Nanobody designs against the FAD assembly factor SdhE

The binder covers a mostly helical surface of SdhE from Alphaproteobacteria, where hydrophobic side chains lie between charged and polar ones. All structures and binding effects described here are computed, and none is measured.

Target sequence: MAGHMNRELLLKEVKYRASYRGTLELDNVCRSLLPHLESLDDAELAAIAELLQQGENHLMSWLVEGGDVPEEWQLQVGLVRHFFKNRDKAVA

Starting nanobody (VHH): QVQLQESGGGLVQAGGSLRLSCAASGSITNGDIVGWYRQAPGKQREFVAISYLGSEILAGSVKGRFTISRDNAKNTVYLQMNSLEPEDTAVYYCNVDQGRGSYWGQGTQVTVSA

Modelled complex:
Amino acid sequence: MAGHMNRELLLKEVKYRASYRGTLELDNVCRSLLPHLESLDDAELAAIAELLQQGENHLMSWLVEGGDVPEEWQLQVGLVRHFFKNRDKAVA
Amino acid sequence: QVQLQESGGGLVQAGGSLRLSCAASGSITNGDIVGWYRQAPGKQREFVAISYLGSEILAGSVKGRFTISRDNAKNTVYLQMNSLEPEDTAVYYCNVDQGRGSYWGQGTQVTVSA
């Protein structure tokens, strides 16, 4: 397996992938992560990075369109949607 | 619609502990996201702790000092706060996110004196 990312690089990757999506709807949902990233540990950030590498059609289905979420992604998808739902109430 | 009541706030000396409780008027399951947020004077409300699908996520500023837990049978969420610091002074809000709706309590004041 290739090496692991250090936290600085992991934060940069998640920030980039959350900020540059193919649709406005997905862009808005994923950007809701940004205020909270410094509060998450490395394992949580890595899991979110893996989610954000999934296909655009899958992310649209899971995060925007309310499609069925595979068990392996339910935690990360739920967290992203939770921060989006509460974006007007809270920042980290 | 879920109504939430926080309790357990108060005045405590630095280094002390408090346990906050949040009673929900409806059923809570592990599929619901429950959490605690706080708002210090002059600041925006910030994330403190979340419990979801058997996992707990704590903000870095409280990790190692605070613990979130829940008792689904009693429809209650807890925040155990240890090693309290003056910087933890804030109104603490309970949050329950149940798919279509996100519900908030009215808040409980926690004040940590030096």

Numbering runs sequentially along each chain, with no antibody scheme. At the start, the binder's CDR1 and CDR2 meet the target from Q74 to F83, while CDR3 reaches target H82, K85 and N86. The framework extends the footprint to target S39, D41 and K89 to V91. Each design modifies the template, meaning the best binder so far, and is compared with it. Changes always refer to the binder.

Design 1. The variant with N to H at position 95 and R to Y at position 100 is predicted to bind worse. H95 keeps the hydrogen bond to target N86, and Y100 gives up only a marginal contact with target K85. Losses elsewhere may matter more, including the backbone bond from binder G60 to target S39. The template stays.

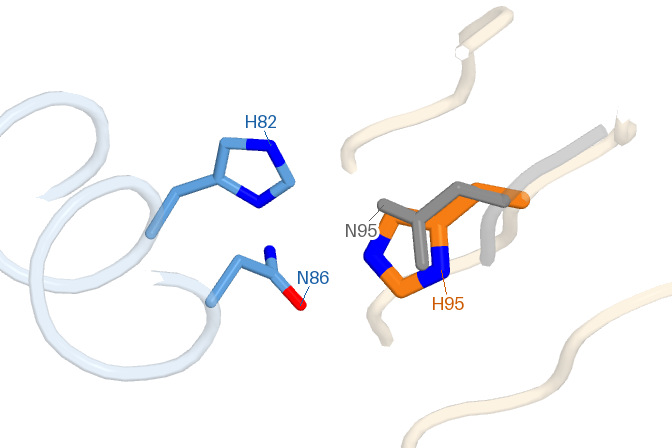
N to H at position 95 beside target H82 and N86, with the old side chain gray, the new one orange and target residues blue. Here and below, any dashes link polar atoms that lie close in one sampled model; only those that persist from model to model count as bonds in the text.

Design 2. Per the model, L to I at position 53, A to G at 59 and N to D at 95 probably lower affinity sharply. I53 still rests against target Q74, G59 still grazes target S39, and D95 bonds to target H82 as well as N86. Binder S102 slips off target K85, but the contacts hardly explain so large a drop. Nothing is kept.

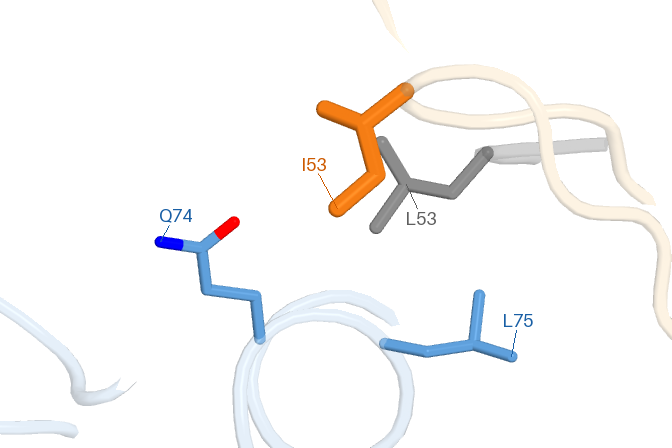
L to I at position 53, with target Q74 and L75.

Design 3. With I to Y at position 33 and R to L at 100, the modelled binder holds the target less firmly. The larger Y33 adds target L79 to its contacts with G78 and H82, while L100 stays peripheral. Binder Y37 and Q44 lose target A90 and V91, so extra bulk here may cost fit elsewhere. The template stands.

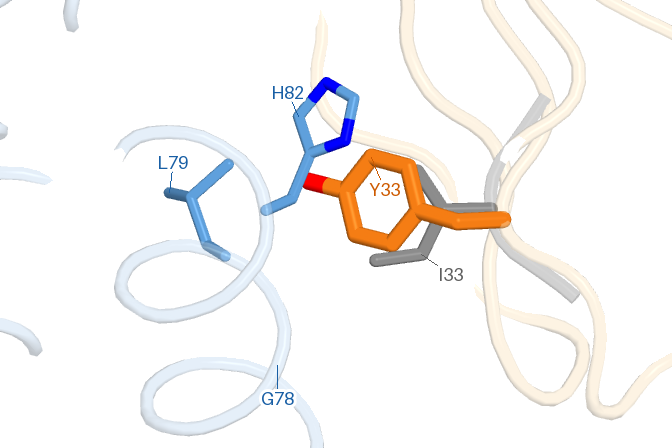
I to Y at position 33, with target G78, L79 and H82.

Design 4. If L to F at position 58 and R to Q at 100 are applied, predicted binding stays about flat. F58 only brushes target S39 and E44, and Q100 has no lasting contact. Binder W104 replaces N95 as a hydrogen-bond partner of target N86, which may be an even trade. Neither change is adopted.

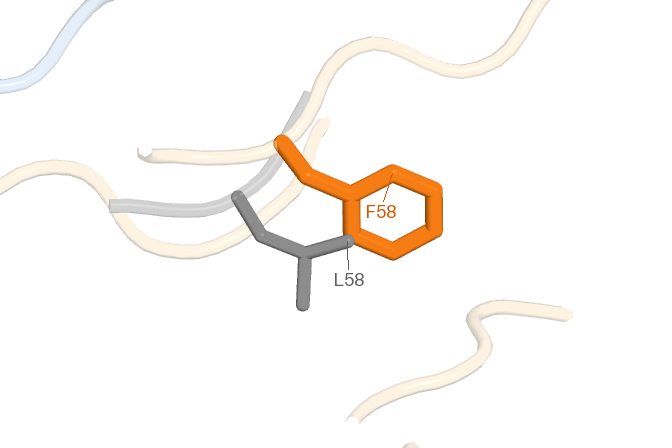
L to F at position 58, with no target residue near enough to draw.

Design 5. Together, I to F at position 57, N to D at 95 and G to S at 101 are expected to weaken the complex. F57 adds target L75 to its contacts with E44 and L79, D95 again bonds to target H82 and N86, and S101 stays clear. Binder contacts with target K85, A90 and V91 drop away, perhaps outweighing those gains. The template is unchanged.

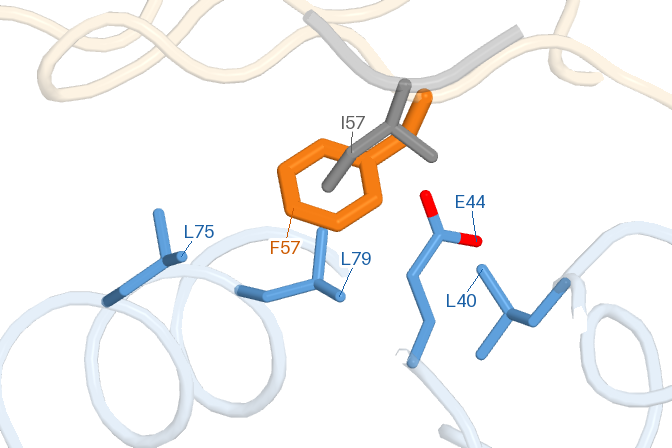
I to F at position 57, with target L40, E44, L75 and L79.

Design 6. Changing G to R at position 99 and S to D at 102 leaves predicted binding about the same. D102 trades a hydrogen bond to target N86 for a salt bridge with target K89. The backbone bond to target K85 passes from binder position 99 to Q98, so the loop seems to swap interactions without net benefit. Neither change is kept.

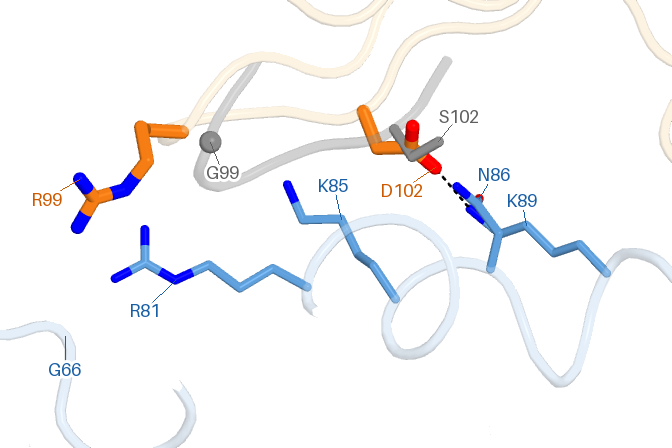
S to D at position 102 and G to R at 99, with target G66, R81, K85, N86 and K89.

Design 7. The variant with I to A at position 33 and N to Y at 95 binds worse in the model. Y95 lies against target H82 and N86 and still bonds to N86. Alanine, however, appears too short to cover target G78 and H82 as I33 does. The template stays.

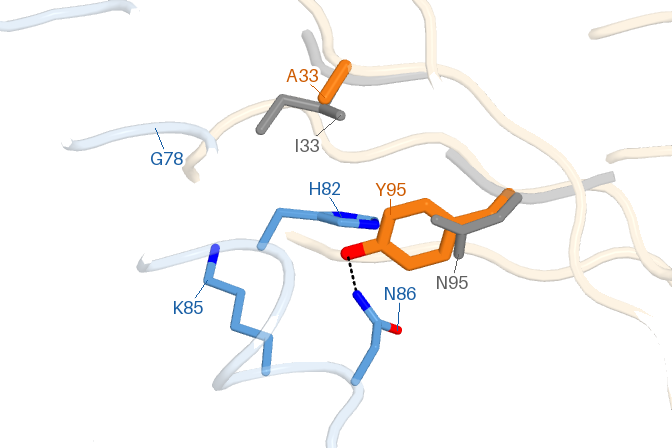
N to Y at position 95 and I to A at 33, with target G78, H82, K85 and N86.

Design 8. Per the model, I to L at position 33 and D to Y at 97 probably reduce affinity greatly. L33 keeps target H82 but loses G78. Y97 lies along target R81, H82 and K85, yet forfeits the aspartate's hydrogen bond to H82 and salt bridge with K85. Removing an acid from this basic patch is a plausible cause, though it is not tested alone. Both changes are dropped.

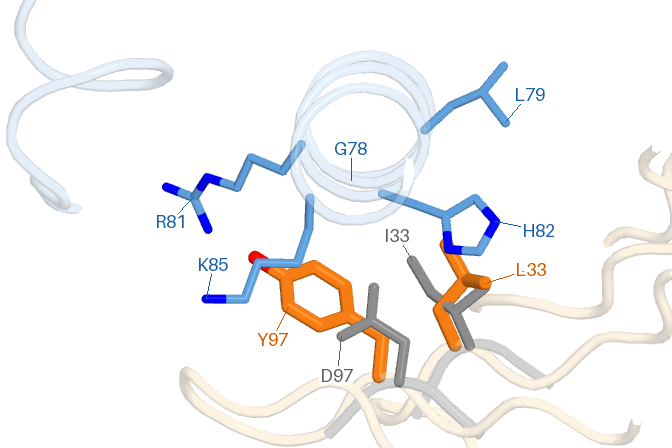
D to Y at position 97 and I to L at 33, with target G78, L79, R81, H82 and K85.

Design 9. With Y to T at position 52 and G to D at 101, the binder is predicted to hold the target far less firmly. Y52 covers target L75 and G78, whereas T52 only skims L75. Position 101 remains at the fringe of target K85. The lost packing may contribute, but the effects cannot be separated. The template stands.

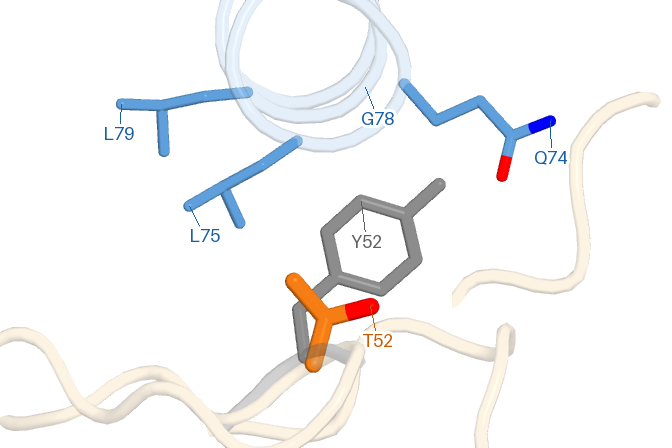
Y to T at position 52, with target Q74, L75, G78 and L79.

Design 10. If S to G at position 55 and R to P at 100 are applied, predicted binding goes up. G55 gives up target L75, and P100 makes no regular contact. Elsewhere, binder Y37 gains a hydrogen bond to target N86, and binder F47 moves from target S39 to H36 and F83. Glycine permits unusual backbone angles and proline restricts them, so altered loop shapes may seat the framework better. This becomes the template.

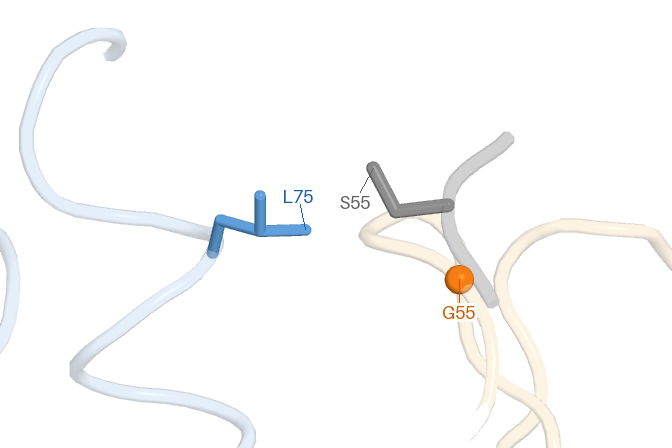
S to G at position 55, with target L75.

Design 11. Combining I to L at position 28, E to T at 56 and G to D at 101 is expected to weaken the complex. L28 is off the interface, T56 grazes target L75 instead of E44, and D101 just reaches target K85. The pose shifts, breaking the bond from binder Y37 to target N86 and the contact of binder R45 with target K89. None of the changes is kept.

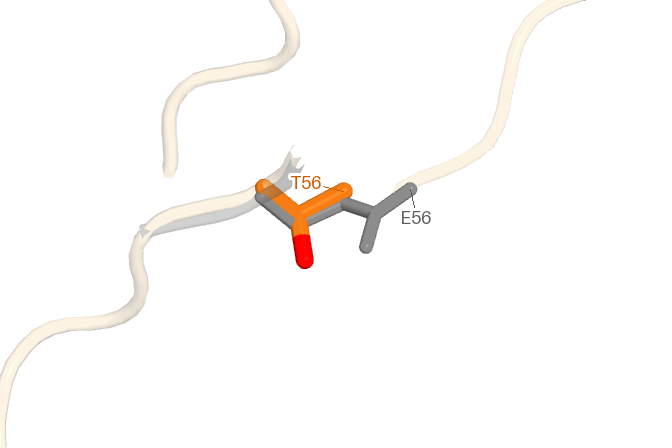
E to T at position 56, with the old binder overlaid on the new pose and no target residue near enough to draw.

Design 12. Changing I to L at position 28 and P to S at 100 leaves predicted binding roughly unchanged. Neither position holds the target, before or after. The pose shifts with the same gains and losses as in design 11, so those probably do not explain that design's decline. Proline at 100 also seems dispensable, but the template retains it and I28.

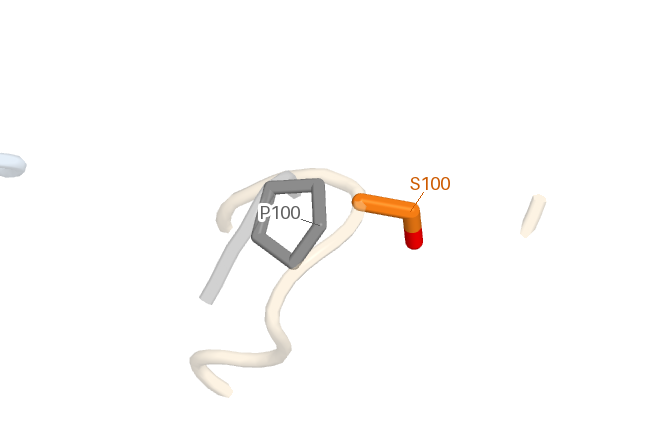
P to S at position 100, with the old binder overlaid on the new pose and no target residue near enough to draw.

Design 13. The variant with N to T at position 95 and S to Y at 102 is predicted to bind worse. Y102 makes fuller contact with target K85 and N86 and bonds to N86. The shorter T95 loses its own bond to N86, and binder R45 leaves target K89, which may outweigh the tyrosine's gains. The template stays.

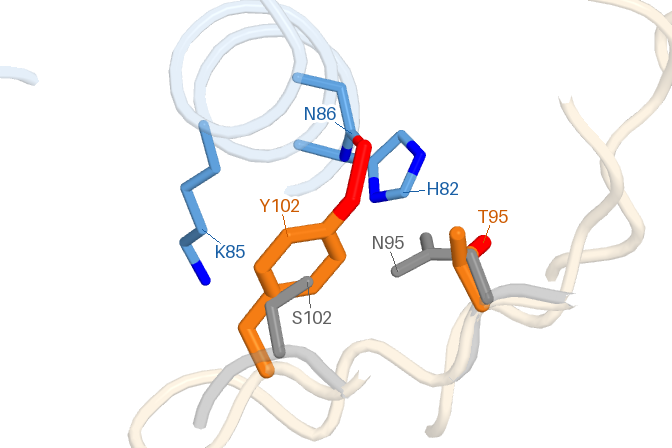
S to Y at position 102 and N to T at 95, with target H82, K85 and N86.

Design 14. Per the model, V to A at position 34 and E to T at 56 probably lower affinity steeply. Position 34 has no consistent target contact, and T56 loses only a faint one with target E44. Hydrogen bonds from binder Y37 to target N86 and binder Y52 to target E44 disappear, but others form, leaving the size of the drop unexplained. Both changes are set aside.

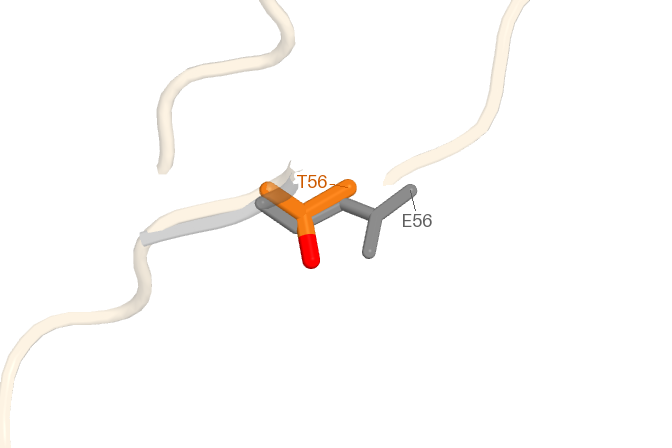
E to T at position 56, with the old binder overlaid on the new pose and no target residue near enough to draw.

Design 15. With I to L at position 28, Y to A at 52 and L to Y at 58, the modelled binder holds the target more firmly. L28 remains off the interface. A52 surrenders the tyrosine's bond to target E44 and contact with L79, and Y58 loses a backbone bond to target S39. In exchange, binder I33 regains target G78, binder F47 meets target L40, and binder Q39 bonds to the backbone of target A92. The benefit may come from how the whole binder settles. This becomes the template.

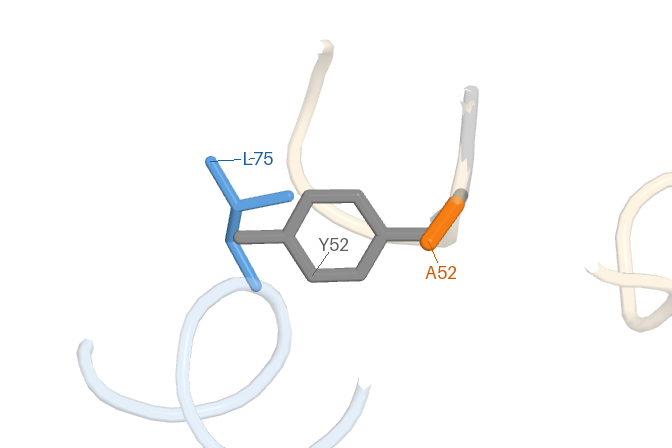
Y to A at position 52, with target L75 and the old binder overlaid on the new pose.

Design 16. If I to N at position 50 and N to L at 95 are applied, predicted binding falls drastically. The model cannot place this binder reliably, so its new contacts are unknown. In the template, I50 lies against target L79 and H82, and N95 bonds to target N86. Making the hydrophobic site polar and the polar site hydrophobic plausibly mismatches both. The template stands.

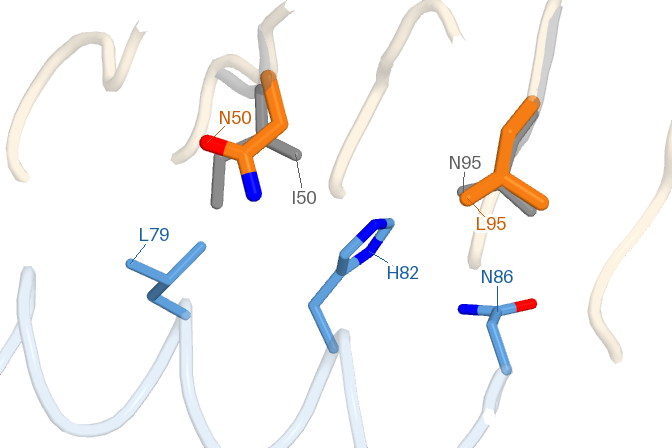
I to N at position 50 and N to L at 95, with target L79, H82 and N86.

Design 17. Together, V to A at position 34 and G to D at 101 are expected to strengthen the complex. A34 stays off the target and D101 only grazes target K85, so contacts do not explain the gain. An acid near that lysine might help electrostatically. Both changes also appear in weaker designs, which suggests that their sequence context matters. This becomes the template.

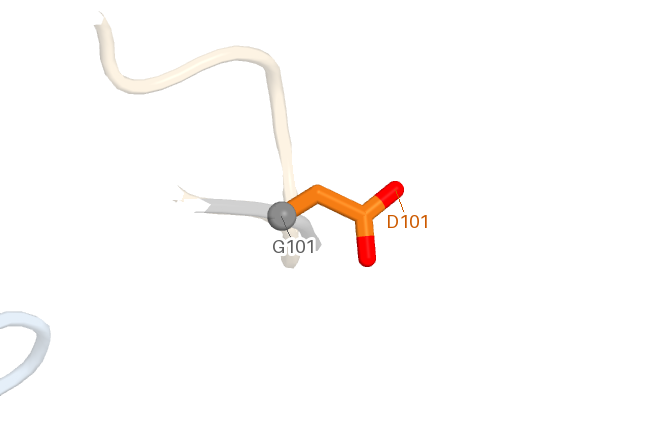
G to D at position 101, with no target residue near enough to draw.

Design 18. Changing A to G at position 52, L to D at 53 and D to E at 101 greatly weakens predicted binding. G52 loses a light touch on target L75, while D53 and E101 keep their marginal contacts with target Q74, L75 and K85. A charge beside L75 or a looser CDR2 could be responsible, but the contacts do not say. The template stays.

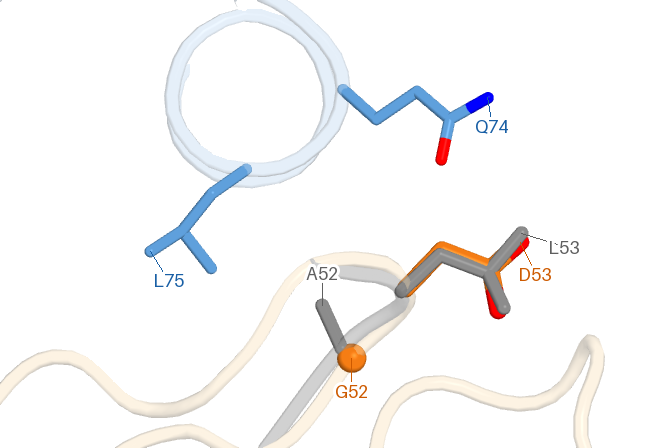
L to D at position 53 and A to G at 52, with target Q74 and L75.

Design 17 is the best overall, with a confidently modelled interface and far better predicted binding than the start. It carries L28, A34, A52, G55, Y58, P100 and D101.

Final sequence: QVQLQESGGGLVQAGGSLRLSCAASGSLTNGDIAGWYRQAPGKQREFVAISALGGEIYAGSVKGRFTISRDNAKNTVYLQMNSLEPEDTAVYYCNVDQGPDSYWGQGTQVTVSA

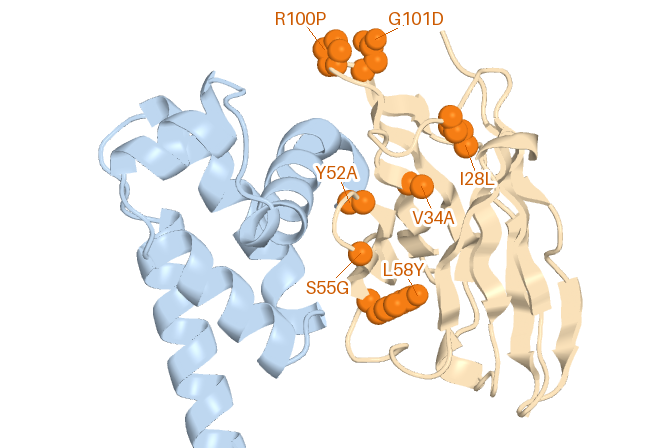
The final complex, with the target pale blue, the binder pale orange and side chains that differ from the start as orange spheres.

The predictions favor a hydrophobic center, with binder I33, F47, I50 and I57 covering target L40, L75, G78, L79, H82 and F83. Beside it, they favor polar partners for target H82, K85 and N86: an acid at binder position 97, hydrogen-bonding side chains at Y37, S102 and W104, and the backbone of G99. At the edges, binder G60 bonds to the backbone of target S39, binder K63 pairs with target D41, and binder Q39 and R45 bond to the backbone of target A92 and K89.

The gains in predicted binding come from changes at the rim or outside the interface, leaving these side chains intact. The predictions argue against replacing binder I33, L53, E56 or N95, against a polar residue at 50, and against losing the acid at 97. Every such design fares worse, although each carries other changes too, so no position is proven essential. Larger aromatic side chains at 33, 57, 95, 97 and 102 reach more of the target, yet none of those designs improves predicted binding.